Nanobody edits against a Brachyspira thermonuclease family protein

The site on this thermonuclease family protein from Brachyspira posed a mixed chemical problem. Its helices presented aromatic and aliphatic side chains beside glutamates, with basic residues in neighbouring loops, so a binder had to cover nonpolar surface while accommodating charged groups.

Target sequence: MDGDTISYNNNLYRFIGIDAPELEQVYGKEARDYVSNLIKNSDKVSMLVSSYDIFDRILCHVLIDDVPLAYYMIEEKLAKETVLKYGDNGFSEIASNIVYLSKFQGRRKFTDPARYRRENR

Starting nanobody sequence: QVQLQESGGGLVQAGGSLRLSCAASGHTLGVFGMGWFRQAPGKEREFVGAIKQFSGSTSYADSVKDRFTISRDNAKNTVYLEMNNLKPEDTAVYYCAALGSTNGDLSLPSSYDYWGQGTQVTVSS

Predicted structure:
């Protein structure tokens, strides 16, 4: 999977509030590996499910030891926030924190994943 | 908007141990990490170590690696510096600092937006 999706028990999960570099994009493998390591090395992983998208992916926040995965990804400059464009998905506090933390994120090391997807269809 | 207060400094014999505390208050959501620095008289402020806010990943200066440990108590908004096998060259004023963005190098003082007042550590031979 890539840095903003995981596969588990034949379900695809999409992390809400952020957009990570595509797997083929610069830093795409780094983002994927970071997510994998967070899950592998944690004591507790849980999910806050919002909905399903049109491709039957489960839209969720993942909590690593009770902290939203999005915060870790922002800390490492491995995700772009998407809350301002797409809303809070029903989790207003986490969304507000994603927006706040993203103000202090340094320069992103990868092209906007939405732009990358458009240019590489 | 973040205030930092160091404590736990003092006089200790070479080979001894000391634990410093840095209590953070104010708007701590915007803190991306905490660093420890030290400054001996007549010298520039030197990086000791740092801890990231969410991952808890730590890094250390080579001179203190394997002797010093940084840990965090999130419930108390407090970061600790545990110093073991202290040497006279560890004598300095120790400062904690808070990183207000993900910009910059954790080892550079210029990357940190908030600073404590410092606590004196003196290691006698």
């Amino acid at each position: 999977m890539d840095g903003d999706t995981i596969s588990y028990n034949n379900n695809l999960y999409r992390f809400i509030g952020i957009d990570a570099p595509e797997l083929e994009q610069v830093y795409g493998k780094e983002a994927r590996d970071y997510v994998s390591n967070l899950i592998k090395n944690s004591d507790k992983v849980s999910m806050l499910v919002s909905s399903y998208d049109i491709f039957d992916r489960i839209l969720c926040h993942v909590l690593i030891d009770d902290v939203p995965l999005a915060y870790y990804m922002i800390e490492e400059k491995l995700a772009k926030e998407t809350v301002l464009k797409y809303g809070d998905n029903g989790f207003s506090e986490i969304a507000s924190n994603i927006v706040y933390l993203s103000k202090f994120q340094g320069r992103r090391k990868f092209t906007d994943p939405a732009r990358y997807r458009r240019e590489n269809r | 908007q973040v205030q930092l207060q160091e404590s736990g400094g003092g006089l200790v014999q070479a080979g001894g141990s000391l634990r410093l505390s840095c209590a953070a208050s104010g708007h701590t959501l915007g803190v991306f990490g905490m660093g420890w620095f030290r400054q001996a008289p007549g010298k520039e402020r030197e990086f000791v170590g740092a801890i990231k806010q969410f991952s808890g990943s730590t890094s250390y200066a080579d001179s203190v690696k394997d002797r010093f440990t940084i840990s965090r108590d999130n419930a108390k908004n407090t970061v600790y510096l545990e110093m073991n096998n202290l040497k006279p060259e560890d004598t300095a004023v120790y400062y904690c600092a808070a990183l207000g963005s993900t910009n910059g190098d954790l080892s550079l003082p210029s990357s940190y937006d908030y600073w404590g007042q410092g606590t004196q550590v003196t290691v006698s031979s």

All structures and binding outcomes were predicted by computer, not measured. Residues were numbered sequentially along each chain, not by an antibody scheme.

In the starting nanobody, CDR1 residues His27, Leu29 and Phe32 lay along the target helix bearing Asn97, Tyr100, Leu101 and Phe104. CDR2 gathered around target Glu75, with binder Lys52 forming a salt bridge to target Glu76. CDR3 reached target Lys77 and the stretch from Phe104 to Gly106.

Trial 1 put isoleucine in place of binder Leu29, threonine in place of Gln53 and arginine in place of Ser55, and was expected to reduce affinity sharply. The variant could not be placed reliably on the target. Ser55 had hydrogen bonded to target Glu75, and arginine may have been too bulky there, although no edit was isolated.

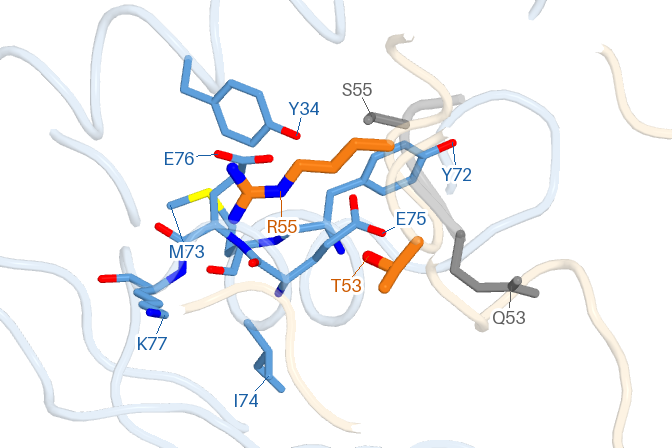
Arginine in place of Ser55 and threonine in place of Gln53, overlaid on the earlier pose near target Glu75 and Glu76, with old side chains gray, new ones orange and target residues blue. Only one of the repeated predictions is pictured each time, with dashes for its possible hydrogen bonds; only those that persist from model to model count as bonds in the text.

In trial 2, leucine in place of binder Gln53 and lysine in place of Phe54 were expected to reduce affinity greatly. No dependable pose emerged. Phe54 had rested against target Tyr71, Tyr72, Glu75 and Leu101, a largely nonpolar patch that probably suited a ring better than a charge.

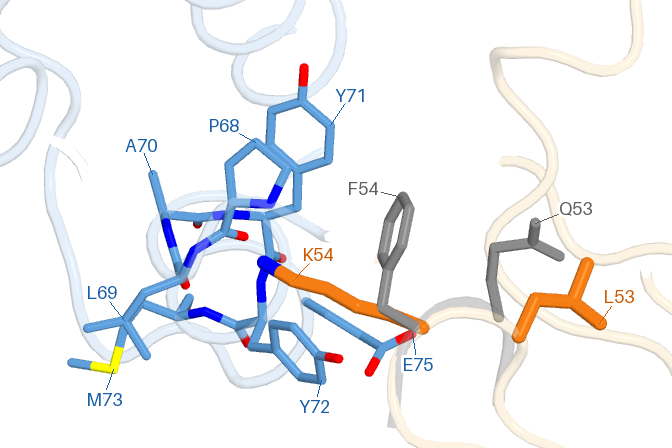
Lysine in place of Phe54 and leucine in place of Gln53, overlaid on the earlier pose near target Tyr71 and Tyr72.

Trial 3 introduced tyrosine in place of binder Phe54 and asparagine in place of Thr102. The pair was expected to enhance affinity and became the running best. Tyr54 reached target Val67 while giving up Leu101. The Asn102 amide hydrogen bonded to the backbone of target Glu75 and Gln105, whereas the threonine hydroxyl had engaged that of Phe104. Either edit could have contributed.

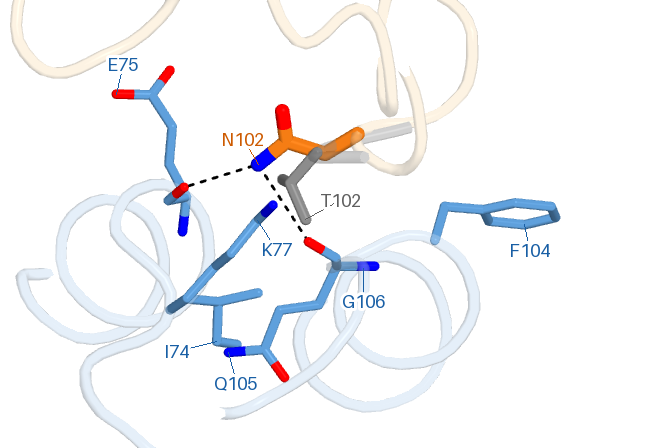
Asparagine in place of Thr102, beside target Glu75, Phe104 and Gln105.

With phenylalanine in place of binder Tyr54 and glycine in place of Ser55, trial 4 was expected to reduce affinity markedly, and its pose was uncertain. Ser55 had by then hydrogen bonded to target Glu75 and Glu76. Because the starting design had accommodated Phe54, losing serine was the likelier cause.

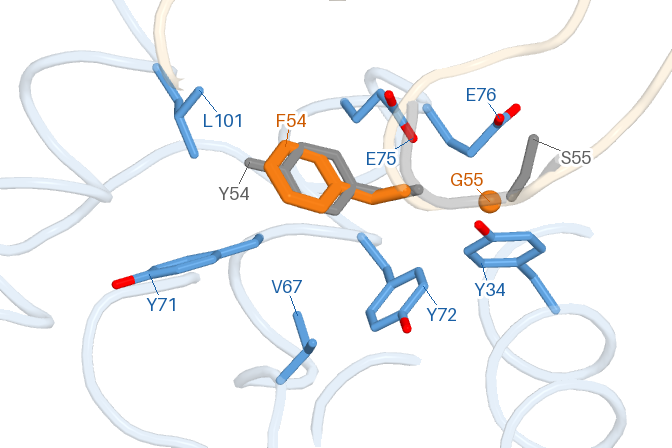
Phenylalanine in place of Tyr54 and glycine in place of Ser55, near target Tyr72, Glu75 and Glu76.

Trial 5 used isoleucine in place of binder Gly30 and histidine in place of Ser101, which were expected to reduce affinity. Ile30 leaned on target Tyr100, which glycine had only grazed, and His101 kept serine's contact with target Phe104. These contacts did not explain the decline.

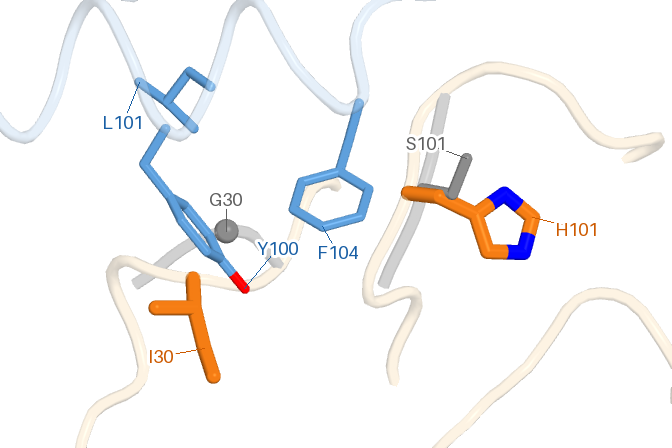
Isoleucine in place of Gly30 and histidine in place of Ser101, beside target Tyr100 and Phe104.

Arginine in place of both binder Leu29 and Ser101, in trial 6, was expected to reduce affinity severely. The complex had no trustworthy arrangement. Leu29 had contacted target Asn97, Tyr100 and Leu101, and binder Ser101 had met target Phe104, so the new charges may have fitted this mostly nonpolar face poorly.

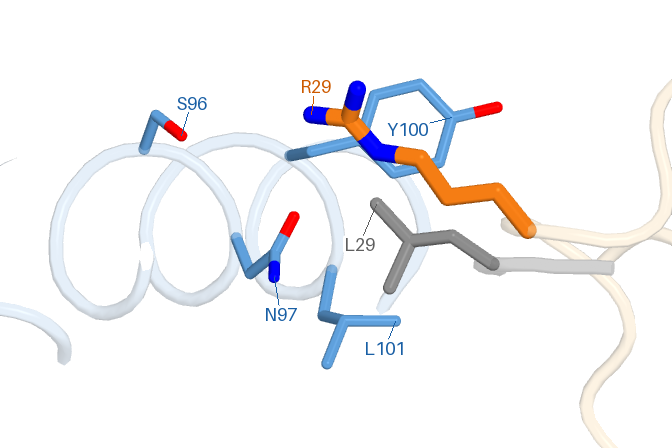
Arginine in place of Leu29, near target Asn97, Tyr100 and Leu101.

Trial 7 combined arginine in place of binder Phe32 with histidine in place of Ser55, and a large reduction in affinity was expected. The binding geometry was unresolved. The edits plausibly disrupted the ring's packing against target Leu101 and Phe104, the serine's bonds to the target glutamates, or both.

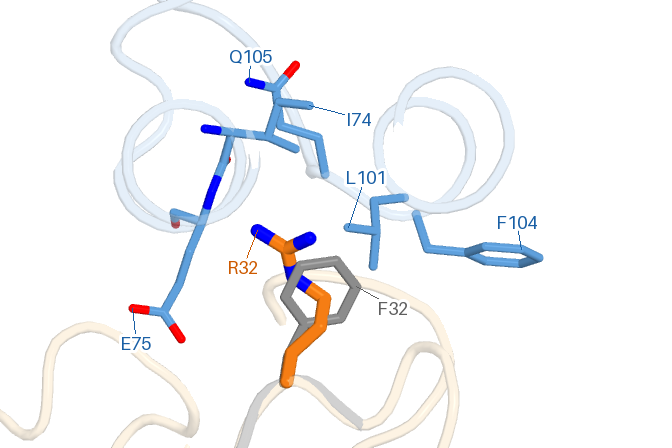
Arginine in place of Phe32, overlaid on the earlier pose near target Leu101 and Phe104.

In trial 8, lysine in place of binder Gly30 and phenylalanine in place of Gly100 were expected to reduce affinity strongly. The glycines had only brushed target Tyr100, Leu101 and Phe104, and without a reliable new pose the cause remained unclear.

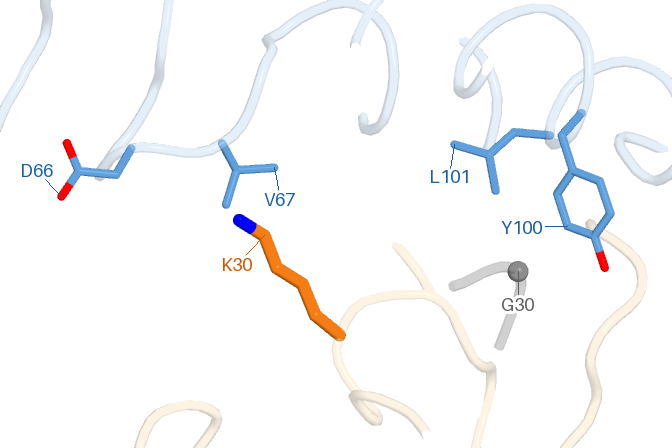
Lysine in place of Gly30, overlaid on the earlier pose near target Tyr100 and Leu101.

Trial 9, with glutamine in place of binder Ser101 and arginine in place of Leu106, was expected to enhance affinity, and both edits were carried forward. Gln101 stayed against target Phe104. Unlike leucine, Arg106 just reached target Glu75, perhaps adding electrostatic attraction. Binder Phe32 and Tyr54 gained contact with target Ile74 and Leu101, respectively. Binder Asn103 gained a hydrogen bond to the target backbone while Ser55 and Asn102 lost some of theirs, leaving no single explanation.

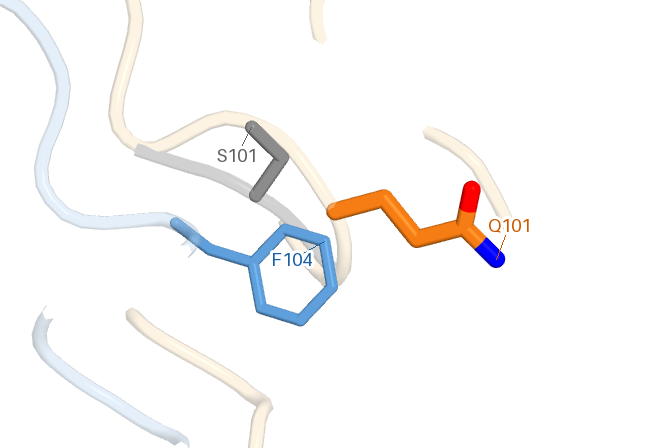
Glutamine in place of Ser101, beside target Phe104.

Trial 10 put histidine in place of binder Gly30, tyrosine in place of Gln53 and arginine in place of Gly100. Expected to enhance affinity, it became the running best. Where the glycines had made little contact, His30 hydrogen bonded to target Asn97 and lay against target Tyr100, and Arg100 rested on target Phe104. Binder Tyr53 preserved the backbone bond to target Glu75, with which binder Ser55 and Asn102 regained hydrogen bonds. Together, these gains apparently outweighed the packing lost at binder Leu29.

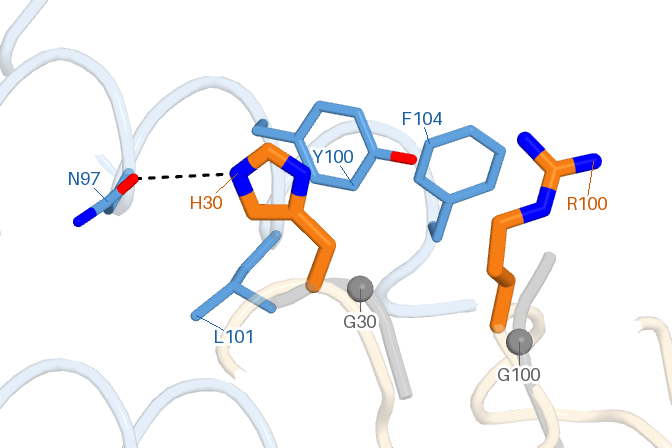
Histidine in place of Gly30 and arginine in place of Gly100, near target Asn97, Tyr100 and Phe104.

Valine in place of binder Leu29 and aspartate in place of Asn103, in trial 11, were expected to enhance affinity and were retained. Val29, like the leucine just before it, only skimmed the target. Asp103 kept contact with target Gly106 and added a salt bridge to Lys77 and a hydrogen bond to the Arg107 backbone. Charge pairing was a plausible reason, though aspartate was not tested alone.

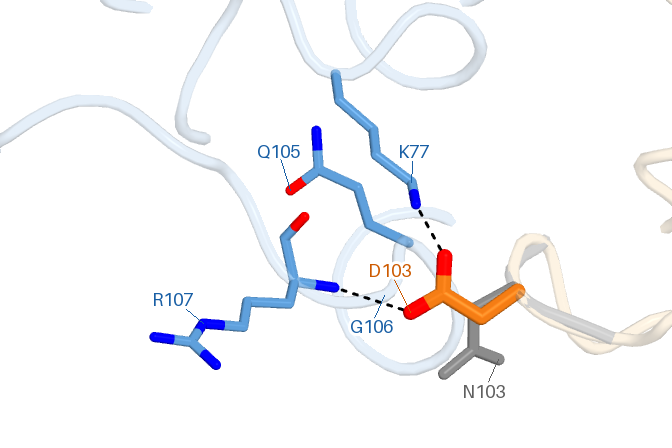
Aspartate in place of Asn103, beside target Lys77, Gly106 and Arg107.

Trial 12 paired proline in place of binder Tyr53 with asparagine in place of Asp103, and was expected to reduce affinity steeply. No convincing pose was found. Asparagine removed the charge facing target Lys77 but had been tolerated earlier. Proline, which lacks a backbone amide hydrogen, may additionally have broken the bond to target Glu75.

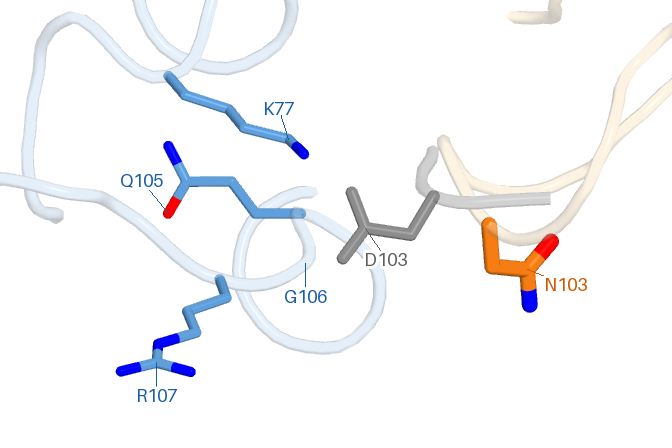
Asparagine in place of Asp103, overlaid on the earlier pose near target Lys77 and Arg107.

For trial 13, threonine in place of binder Lys52 and glycine in place of Tyr54 were expected to reduce affinity greatly. The nanobody's placement became uncertain, probably because the edits removed both the salt bridge to target Glu76 and the ring covering target Val67, Tyr71, Tyr72 and Leu101.

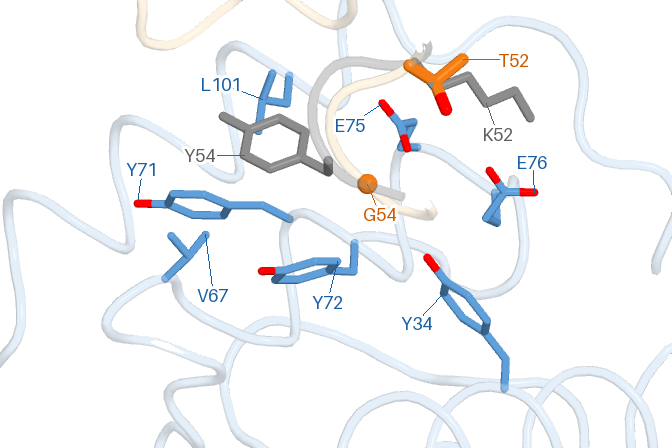
Glycine in place of Tyr54 and threonine in place of Lys52, overlaid on the earlier pose near target Tyr71 and Glu76.

Trial 14 introduced methionine in place of binder Gln101 and glutamine in place of Asn102, with a large expected reduction in affinity. Met101 still contacted target Phe104. The longer Gln102 touched target Lys77 but lost the hydrogen bond to the Gln105 backbone. Amide reach may have mattered, although such modest shifts did not fully explain the drop.

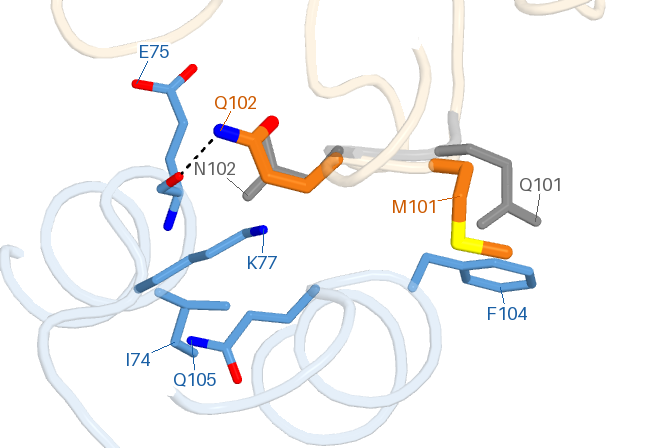
Glutamine in place of Asn102 and methionine in place of Gln101, near target Lys77, Phe104 and Gln105.

In trial 15, histidine in place of binder Tyr54 and tyrosine in place of Arg100 were expected to reduce affinity sharply. The smaller His54 no longer reached target Val67 or Leu101, and the new tyrosine only grazed target Tyr100 and Phe104. Binder Phe32 also lost target Ile74 and Gln105, suggesting a looser interface despite new packing by binder Val29.

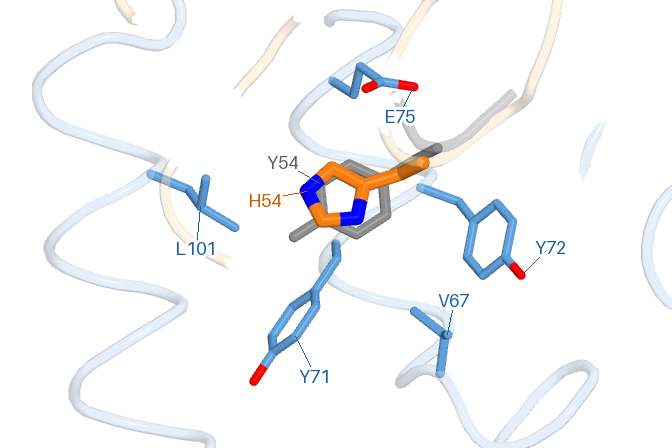
Histidine in place of Tyr54, near target Val67, Tyr71, Tyr72 and Leu101.

With isoleucine in place of binder Phe32 and lysine in place of Asn102, trial 16 was expected to reduce affinity severely, and yielded no reliable complex. Isoleucine may not have matched the ring's span from target Ile74 to Phe104, and lysine lacked the amide that had bonded to the target backbone.

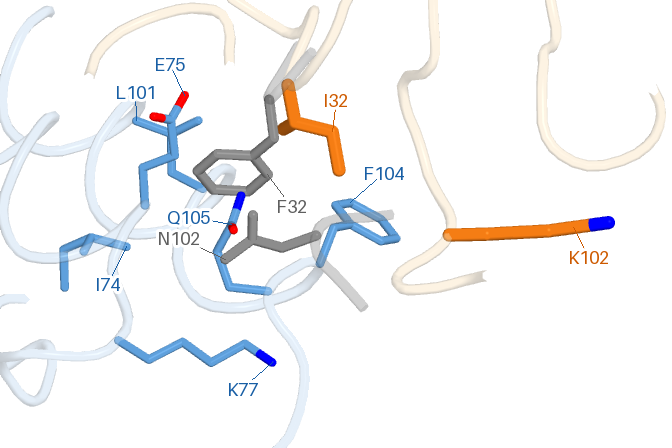
Isoleucine in place of Phe32 and lysine in place of Asn102, near target Ile74, Glu75 and Phe104.

Trial 17 put isoleucine in place of binder Lys52 and glutamate in place of Tyr54, which were expected to reduce affinity markedly. The pose was undetermined. Besides removing a salt bridge and a ring, the edits may have caused repulsion from target Glu75 and Glu76.

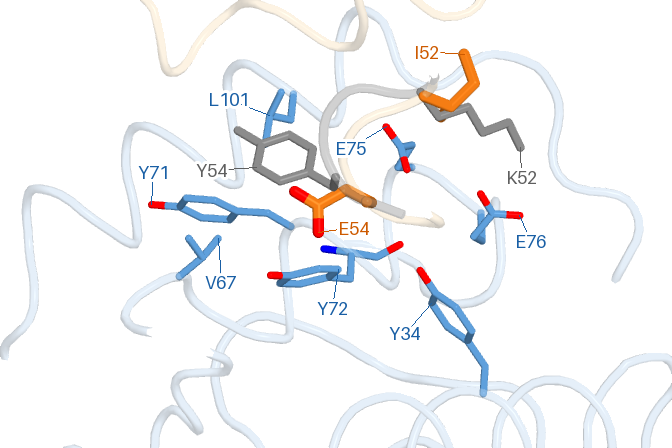
Glutamate in place of Tyr54 and isoleucine in place of Lys52, overlaid on the earlier pose near target Glu75 and Glu76.

The overall best was the design from trial 11, predicted to bind far better than the start, with a confidently modelled interface. It carried Val29, His30, Tyr53, Tyr54, Arg100, Gln101, Asn102, Asp103 and Arg106.

Final sequence: QVQLQESGGGLVQAGGSLRLSCAASGHTVHVFGMGWFRQAPGKEREFVGAIKYYSGSTSYADSVKDRFTISRDNAKNTVYLEMNNLKPEDTAVYYCAALRQNDGDRSLPSSYDYWGQGTQVTVSS

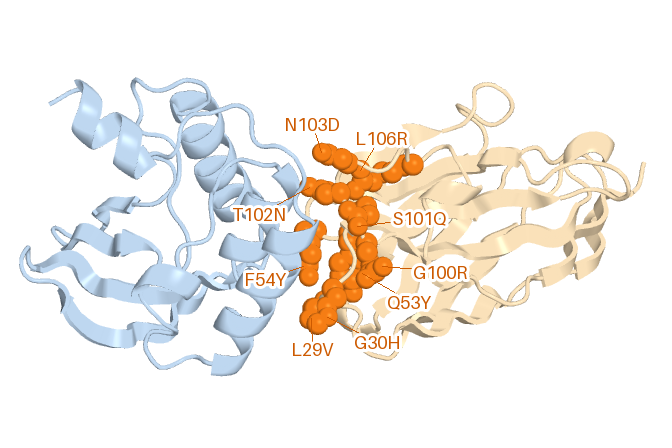
The final complex, with the target pale blue, the binder pale orange and side chains differing from the start as orange spheres.

Overall, the predictions favored large aromatic rings at binder positions 32 and 54, covering target Leu101 and its nonpolar neighbours. At target Glu75 and Glu76, they favored binder Lys52, a small hydroxyl side chain at 55 and a CDR2 backbone free to hydrogen bond. The preferred binder also had histidine at 30 beside target Asn97, arginine at 100 and glutamine at 101 over target Phe104, a short amide at 102 for the target backbone, and a carboxylate at 103 facing target Lys77. The predictions disfavored designs with small or charged residues at 54, no ring at 32, proline at 53, longer side chains at 102, or replacements for Lys52 or Ser55. Because every trial combined edits, each positional preference remained an inference.